The target is TusB, a subunit of a bacterial sulfurtransferase complex: MLHTVNKSPFLNQTLKHCLGRIQSGDSVLLLEDGVYAALSSQPWAMLMNPSHQYYAIKADVEARGLGEDKLLSHITLIDYEQFVELSTEHSTVQSWY

The starting design is a 63-residue minibinder: GLSSSDFYEVTLPEEFKGKTYYAVPASRKDDPDKAIPLRASRVTDSVLKKLREKKFFFQIVPN

This is the structural model for those sequences.
């Protein structure tokens, strides 16, 4: 399953709810304000288990001024074309609002 | 809902700016839990081409 998260963990429990349902073989894509979940300096970083695949939309990270040096090392930055491709590699997509 | 004939041309129509899109694989056209969230501002020509290659449909949701 591919999970998508677009709500900031600063303002919303959406990331926590998503990570509570994540299973082996699942991936997470962070987009819009959800890219704040990729920050390595925040408490939710310990919930981002590196055994899962995590992605963030590069344009959303850049628009918020997040340098790669501030992100968890196991986050893969992708563009929207790669996001479309990624969604086809999973049987199910779950969007978390 | 949208059909396969509702794929938009290279530039999205002005009336769809600011609306939320969902792109749905053809095999899952009527299941919103299978859609990926797309905003009109993110659907460039190259993204639209990729969606067509992977046989996605748009589902437009009013704001």
């Amino acid at each position: 399953m591919l999970h998508t998260v677009n709500k900031s963990p600063f303002l919303n429990q959406t990331l926590k709810h998503c990570l509570g349902r994540i299973q082996s073989g699942d991936s997470v894509l962070l987009l819009e304000d959800g890219v704040y979940a990729a920050l390595s300096s925040q408490p939710w970083a310990m919930l981002m288990n590196p055994s899962h695949q995590y992605y963030a939309i590069k344009a959303d990270v850049e628009a918020r001024g997040l340098g790669e040096d501030k992100l968890l090392s196991h986050i893969t930055l992708i563009d929207y074309e790669q996001f479309v491709e990624l969604s086809t590699e999973h049987s199910t997509v779950q969007s978390w609002y | 809902g949208l059909s396969s004939s509702d794929f938009y041309e290279v530039t999205l129509p002005e009336e769809f700016k600011g609306k939320t899109y969902y792109a749905v694989p053809a095999s899952r056209k009527d299941d919103p839990d299978k859609a990926i969230p797309l905003r009109a501002s993110r659907v460039t020509d190259s993204v639209l081409k990729k969606l067509r290659e992977k046989k996605f449909f748009f589902q437009i949701v009013p704001n």

The site centres on a target helix whose Tyr80, Phe83 and Val84 form a hydrophobic patch, bordered by the acidic Glu32, Asp60, Glu81 and Glu85. The binder covers it mainly with its second strand and its helix. All structures and binding outcomes here are computed rather than measured. Every replacement is in the binder, and the starting design is the first running best.

Are Pro37Trp, Val47Trp and Phe56Met predicted to leave the target bound more firmly than the running best does? Binder Pro37 rests against target Thr4 and Phe83, Val47 against target Tyr80, and Phe56 against target Val84 and Thr88.

No, the predicted hold is weaker. The variant has no reliable placement, so its contacts are unknown. Two tryptophans may be too bulky for spaces that held small side chains.

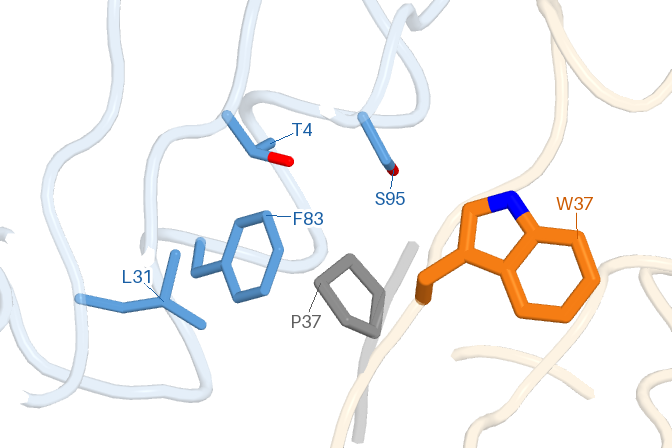
Pro37Trp is shown with the old side chain gray, the new one orange, and target Thr4, Leu31, Phe83 and Ser95 blue. Each close-up shows one of several predicted models, with close polar atoms joined by dashes; the discussion ignores those that don't recur across predictions.

How does the Leu38Ile, Arg39Lys and Lys54Arg variant stack up against the running best? Binder Leu38 touches target Tyr80, Arg39 forms a salt bridge with target Glu32, and Lys54 pairs with target Glu85 while lying across Val84 and Thr88.

It is predicted to fall behind, and its position is uncertain. All charges are preserved, which suggests that shape and reach also matter.

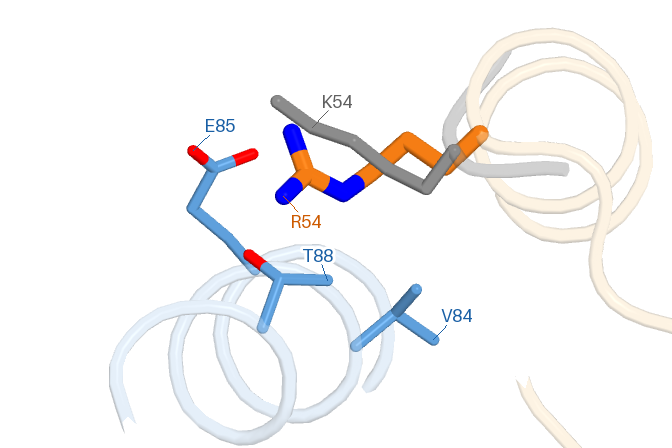
Lys54Arg is laid onto the earlier design's pose beside target Val84, Glu85 and Thr88.

Is the Pro37Val, Lys50Leu and Leu51Ala variant better, worse or tied? Binder Pro37 meets target Thr4 and Phe83. On the binder's helix, Lys50 and Leu51 touch target Val84, and Lys50 pairs with target Glu85.

Worse, by prediction, with no dependable contacts. Leucine cannot make the salt bridge and alanine covers less surface, so either could contribute.

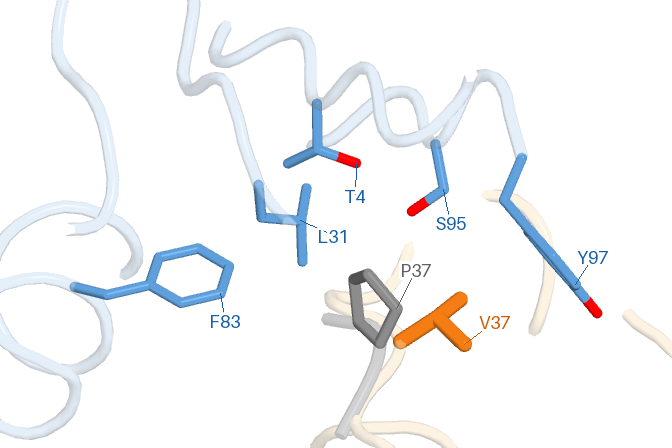
Pro37Val appears with target Thr4, Leu31 and Phe83.

Would Arg28Ser, Arg39Tyr and Leu51Met tighten the predicted hold on the target? Binder Arg28 grazes target His90 from a loop, Arg39 pairs with target Glu32, and Leu51 touches target Val84.

No, the modelled hold is looser, and the arrangement is unresolved. Losing the positive charge facing target Glu32 is a plausible cause.

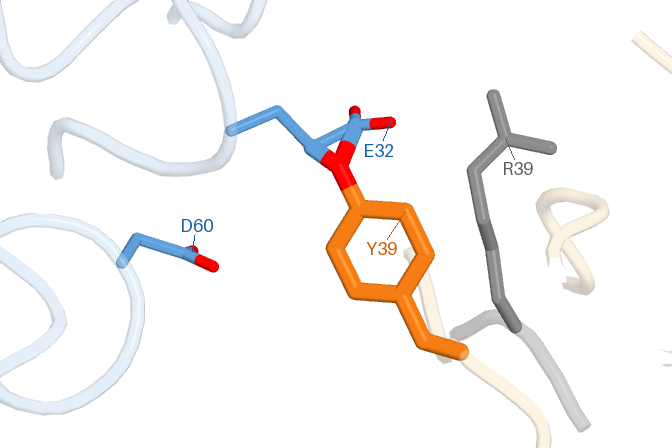
Arg39Tyr appears with target Glu32 and Asp60.

Where does the Pro37Val, Lys50Leu and Arg52Ile variant stand against the running best? Binder Pro37 touches target Thr4 and Phe83, Lys50 meets target Val84 and Glu85, and the helix residue Arg52 has no lasting contact.

Behind it in predicted binding, with no clear placement. Binder Leu51 is intact this time, so suspicion falls on the recurring Pro37Val and Lys50Leu, though neither is tested alone.

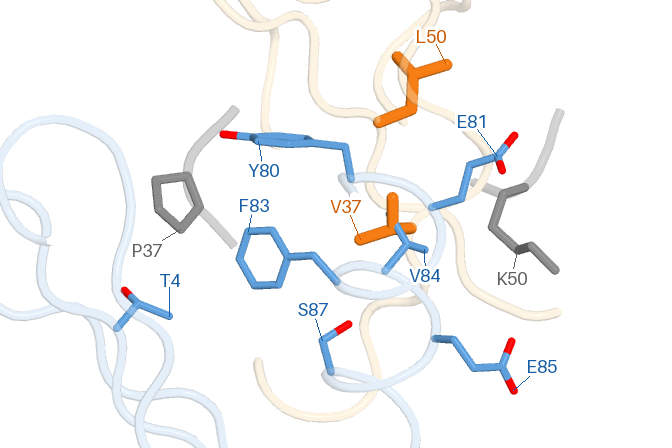
Pro37Val and Lys50Leu are laid onto the earlier pose near target Phe83, Val84 and Glu85.

Which fits the Tyr22Glu, Asp33Thr and Leu38Phe variant: better, worse or tie? On the binder's first strand, Tyr22 touches and hydrogen-bonds to target Tyr97. Binder Asp33 brushes target Val93 and Gln94, and Leu38 meets target Tyr80.

Worse, as computed, and the new contacts are unclear. Glutamate gives up an aromatic ring, while phenylalanine may fit poorly beside target Tyr80.

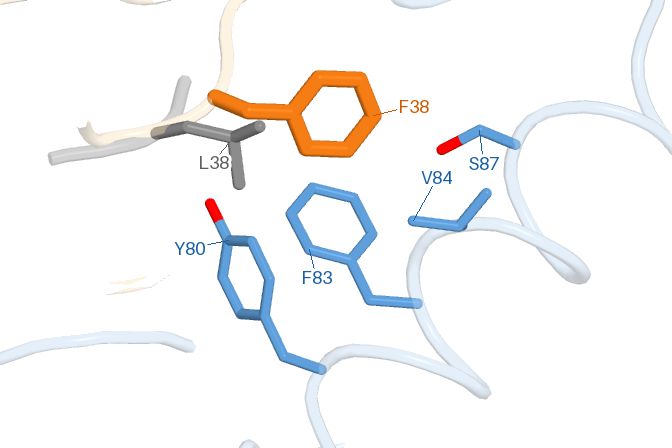
Leu38Phe appears with target Tyr80, Phe83, Val84 and Ser87.

Is the target expected to be held more firmly with Asp33Ser, Leu38Gln and Lys50Arg? Binder Asp33 just reaches target Val93 and Gln94, Leu38 leans on target Tyr80, and Lys50 meets target Val84 and Glu85.

No, less firmly in the prediction, which settles on no trustworthy pose. A polar glutamine probably suits the hydrophobic patch less well than leucine.

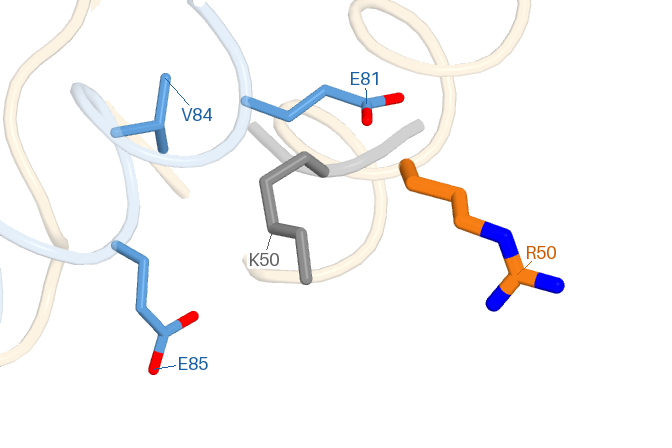
Lys50Arg is laid onto the earlier pose beside target Glu81, Val84 and Glu85.

How does the Lys17Asp, Lys34Gln and Phe57Leu variant compare with the running best? Binder Lys34, in a loop, rests on target Thr92. Binder Lys17, in another loop, and Phe57, on the third strand, make no consistent contact.

It is predicted to come out ahead, and all three replacements carry forward in the new running best. Binder Gln34 still touches target Thr92 and adds a hydrogen bond to the backbone of target Val93. The backbone of binder Arg39 gains a hydrogen bond to target Tyr80, while binder Tyr22 stops packing against target Tyr97. Glutamine's amide can both donate and accept hydrogen bonds, which may suit exposed backbone, but the gain belongs to the three replacements together.

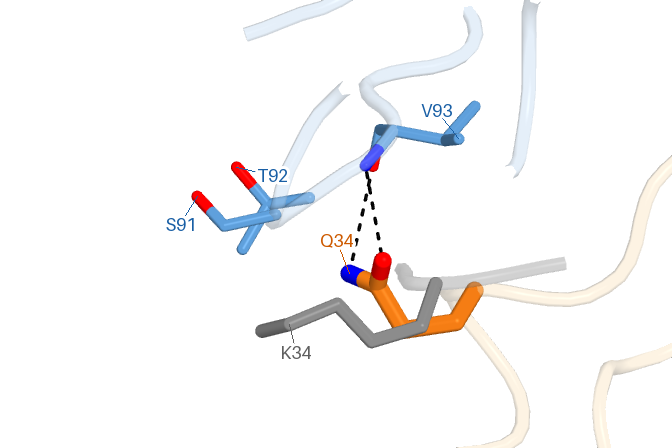
Lys34Gln appears with target Ser91, Thr92 and Val93.

Would you tag the Glu14Tyr, Arg39Lys and Lys50Glu variant better, worse or tie? Binder Glu14, in a loop, has no regular partner. Binder Arg39 bonds to target Glu32 and Tyr80, and Lys50 touches target Glu81 and Val84 while pairing with Glu85.

Far worse, by prediction, with no credible placement. Glutamate at binder position 50 would probably be repelled by target Glu81 and Glu85, and lysine may not reproduce arginine's salt bridge.

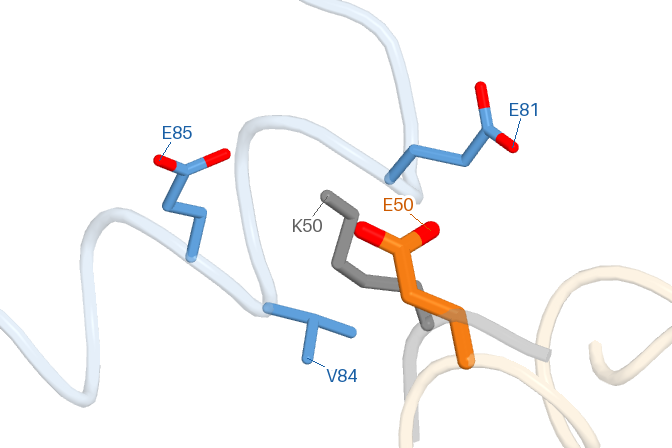
Lys50Glu is laid onto the earlier pose beside target Glu81, Val84 and Glu85.

Do Gln34Tyr, Leu38Trp and Arg42Tyr give a firmer modelled hold than the running best? Binder Gln34 meets target Thr92 and Val93, and Leu38 sits against target Tyr80 and Phe83. From a binder loop, Arg42 touches target Ala59 and Tyr80 and pairs with Asp60.

No, the computed hold is far weaker, and no contacts can be assigned. Three large rings may crowd the interface while removing an amide and a useful charge.

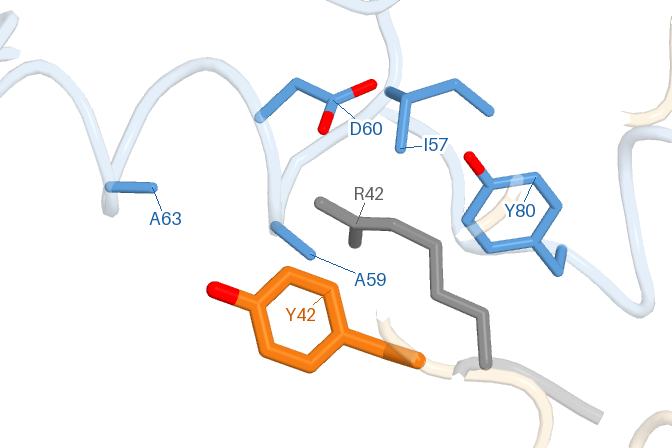
Arg42Tyr appears with target Ala59, Asp60 and Tyr80.

How does the Asp33Asn, Val47Leu and Phe56Leu variant measure up? Binder Asp33 skims target Val93, Val47 touches target Tyr80, and Phe56 covers target Val84 and Thr88.

It falls far behind in predicted binding, with its position in doubt. These replacements are chemically mild, so the hydrophobic contacts may depend on exact shape, although the lost charge could also matter.

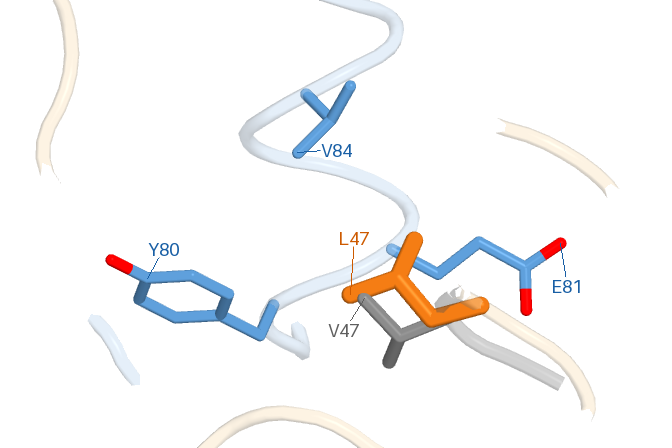
Val47Leu appears with target Tyr80, Glu81 and Val84.

Better, worse or tie: which describes Ile36Leu, Lys50Thr and Lys54Leu? Binder Ile36 nestles among target Phe83, Ser87 and Val93. Binder Lys50 meets target Glu81, Val84 and Glu85, and Lys54 now touches target Thr88.

Far worse, as modelled, without a reliable pose. Removing both lysines probably leaves the acidic target helix short of partners, and leucine branches differently from isoleucine.

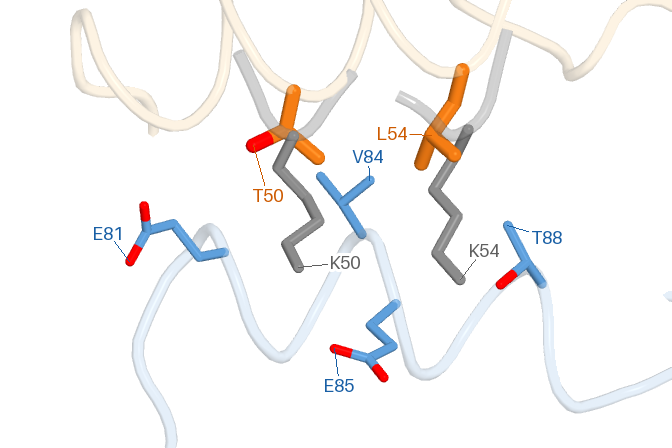
Lys50Thr and Lys54Leu are laid onto the earlier pose beside target Glu81, Val84, Glu85 and Thr88.

Is the target predicted to be bound more firmly with Arg39Tyr, Arg42Lys and Val47Ile? Binder Arg39 and Arg42 pair with target Glu32 and Asp60 respectively, and both join binder Val47 in contacting target Tyr80.

No, far less firmly by prediction, and the interface is undefined. Tyrosine has no charge and lysine lacks arginine's broad hydrogen-bonding tip, so both salt bridges may suffer.

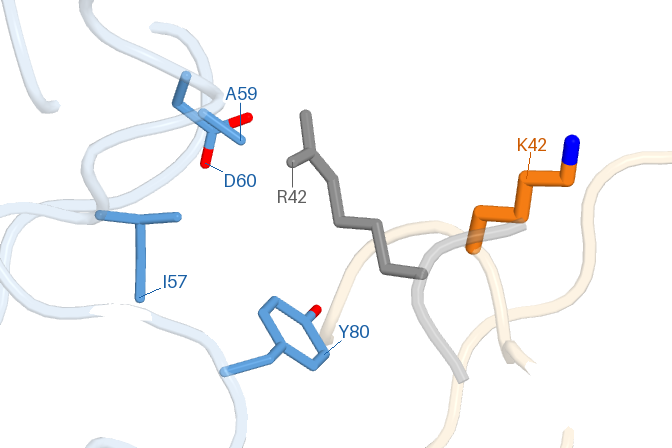
Arg42Lys is laid onto the earlier pose beside target Ala59, Asp60 and Tyr80.

How does the Tyr8Arg, Arg28Lys and Phe58Ile variant stack up against the running best? Binder Arg28 now hydrogen-bonds to the backbone of target Ser87 and His90. Binder Tyr8, in a loop, and Phe58, on the third strand, have no persistent target contact.

It is predicted to be far ahead and becomes the running best, with all three replacements kept. Binder Lys28 bonds to the backbone of target Ser91 instead, while binder Arg8 and Ile58 still lack steady partners on the target. These contacts do not explain so large a gain. An effect on the binder's own fold is possible.

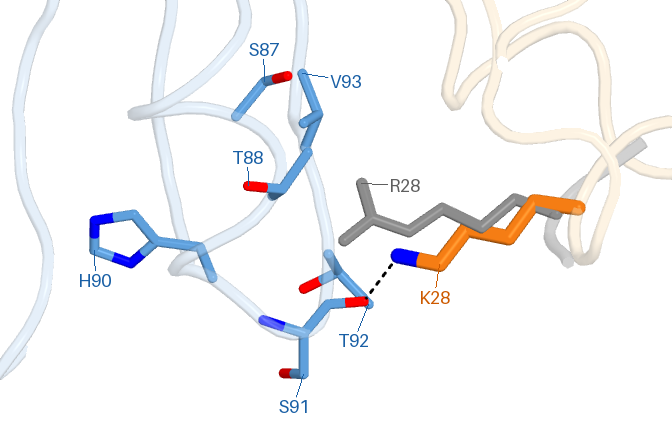
Arg28Lys appears with target Ser87, His90 and Ser91.

Does the Pro37Leu, Leu38Met and Arg39Leu variant rate as better, worse or tied? Along the binder's second strand, Pro37 now only brushes target Leu31 and Phe83, Leu38 presses on target Tyr80 and Phe83, and Arg39 bonds to target Glu32 and Tyr80.

Far worse, as computed, with no convincing placement. Leucine cannot pair with target Glu32, and three consecutive replacements may also reshape the strand.

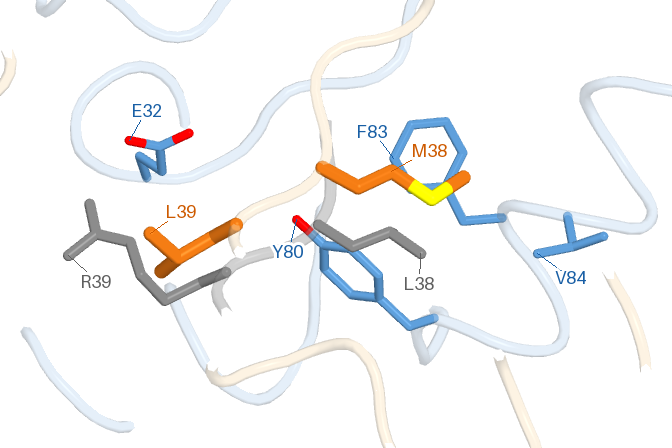
Leu38Met and Arg39Leu appear with target Glu32, Tyr80, Phe83 and Val84.

Do Leu38Phe, Arg42Pro and Lys50Asn strengthen the computed grip? Binder Leu38 touches target Tyr80 and Phe83, and Lys50 pairs with target Glu85. Binder Arg42 now bridges target Glu32 and Asp60, though it lies near the positive target Arg64.

No, the predicted grip is far weaker, and the contacts are uncertain. Losing the salt bridges from two positions is a likely cause, and proline may distort the loop.

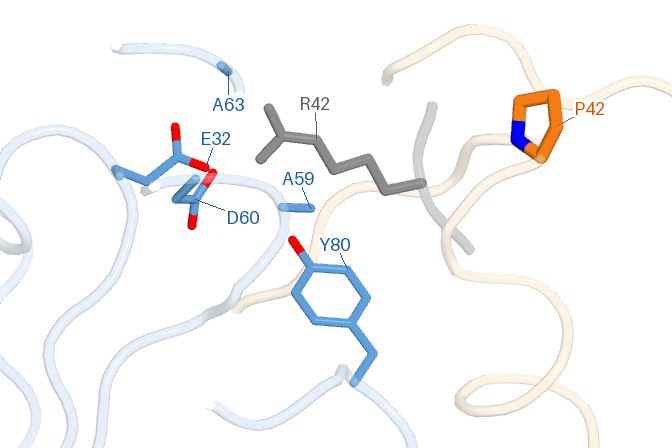
Arg42Pro is laid onto the earlier pose beside target Glu32, Asp60 and Tyr80.

How does the Gln34Gly, Leu38Ala and Lys54Ser variant fare against the running best? Binder Gln34 meets target Thr92 and Val93, Leu38 touches target Tyr80 and Phe83, and Lys54 lies across target Val84 and Thr88 while pairing with Glu85.

It trails far behind in the prediction and cannot be placed reliably. All three side chains shrink, probably sacrificing packing and polar bonds together.

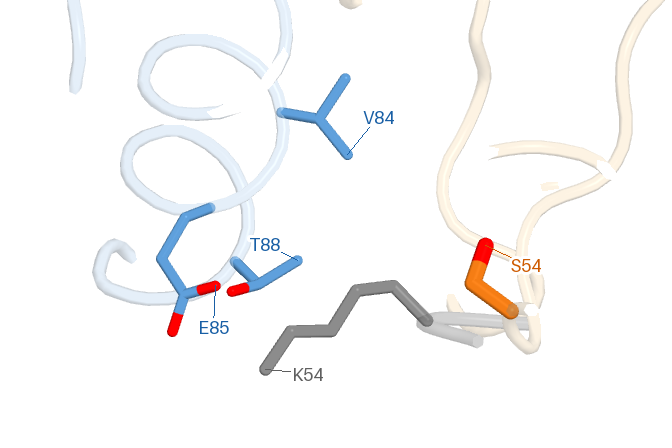
Lys54Ser is laid onto the earlier pose beside target Val84, Glu85 and Thr88.

The overall best design carries Tyr8Arg, Lys17Asp, Arg28Lys, Lys34Gln, Phe57Leu and Phe58Ile, and is predicted to bind far better than the start: GLSSSDFREVTLPEEFDGKTYYAVPASKKDDPDQAIPLRASRVTDSVLKKLREKKFLIQIVPN

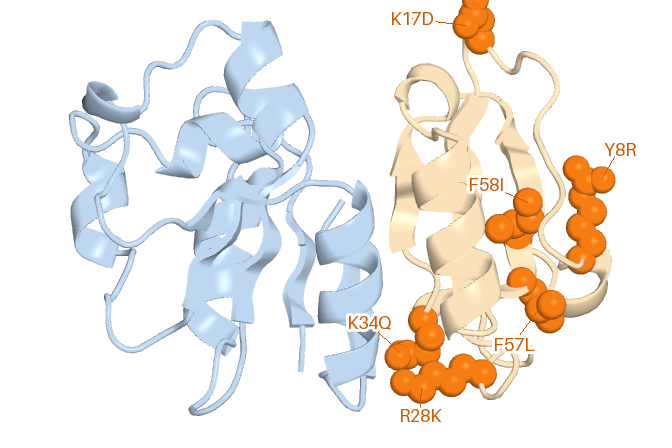
The final complex is shown with the target pale blue, the binder pale orange, and side chains that differ from the start as orange spheres.

Against this target, the predictions favor a closely fitted hydrophobic centre. Binder Ile36, Leu38, Val47, Leu51 and Phe56 cover target Tyr80, Phe83 and Val84. Around them, the predictions favor positive side chains: binder Arg39 and Arg42 facing target Glu32 and Asp60, and binder Lys50 and Lys54 facing target Glu85. Hydrogen bonds complete the rim, from binder Ser46 to target Glu81, and from binder Lys28 and Gln34 to the backbone of target Ser91 and Val93 respectively.

The predictions argue against removing or reversing those positive charges, and against resizing the central hydrophobic side chains or making them polar. Even variants with conservative replacements there fall behind, although no replacement is tested alone. The predicted gains come from variants that leave the centre and its salt-bridging residues in place, and combine a polar replacement in a rim loop with replacements outside the interface.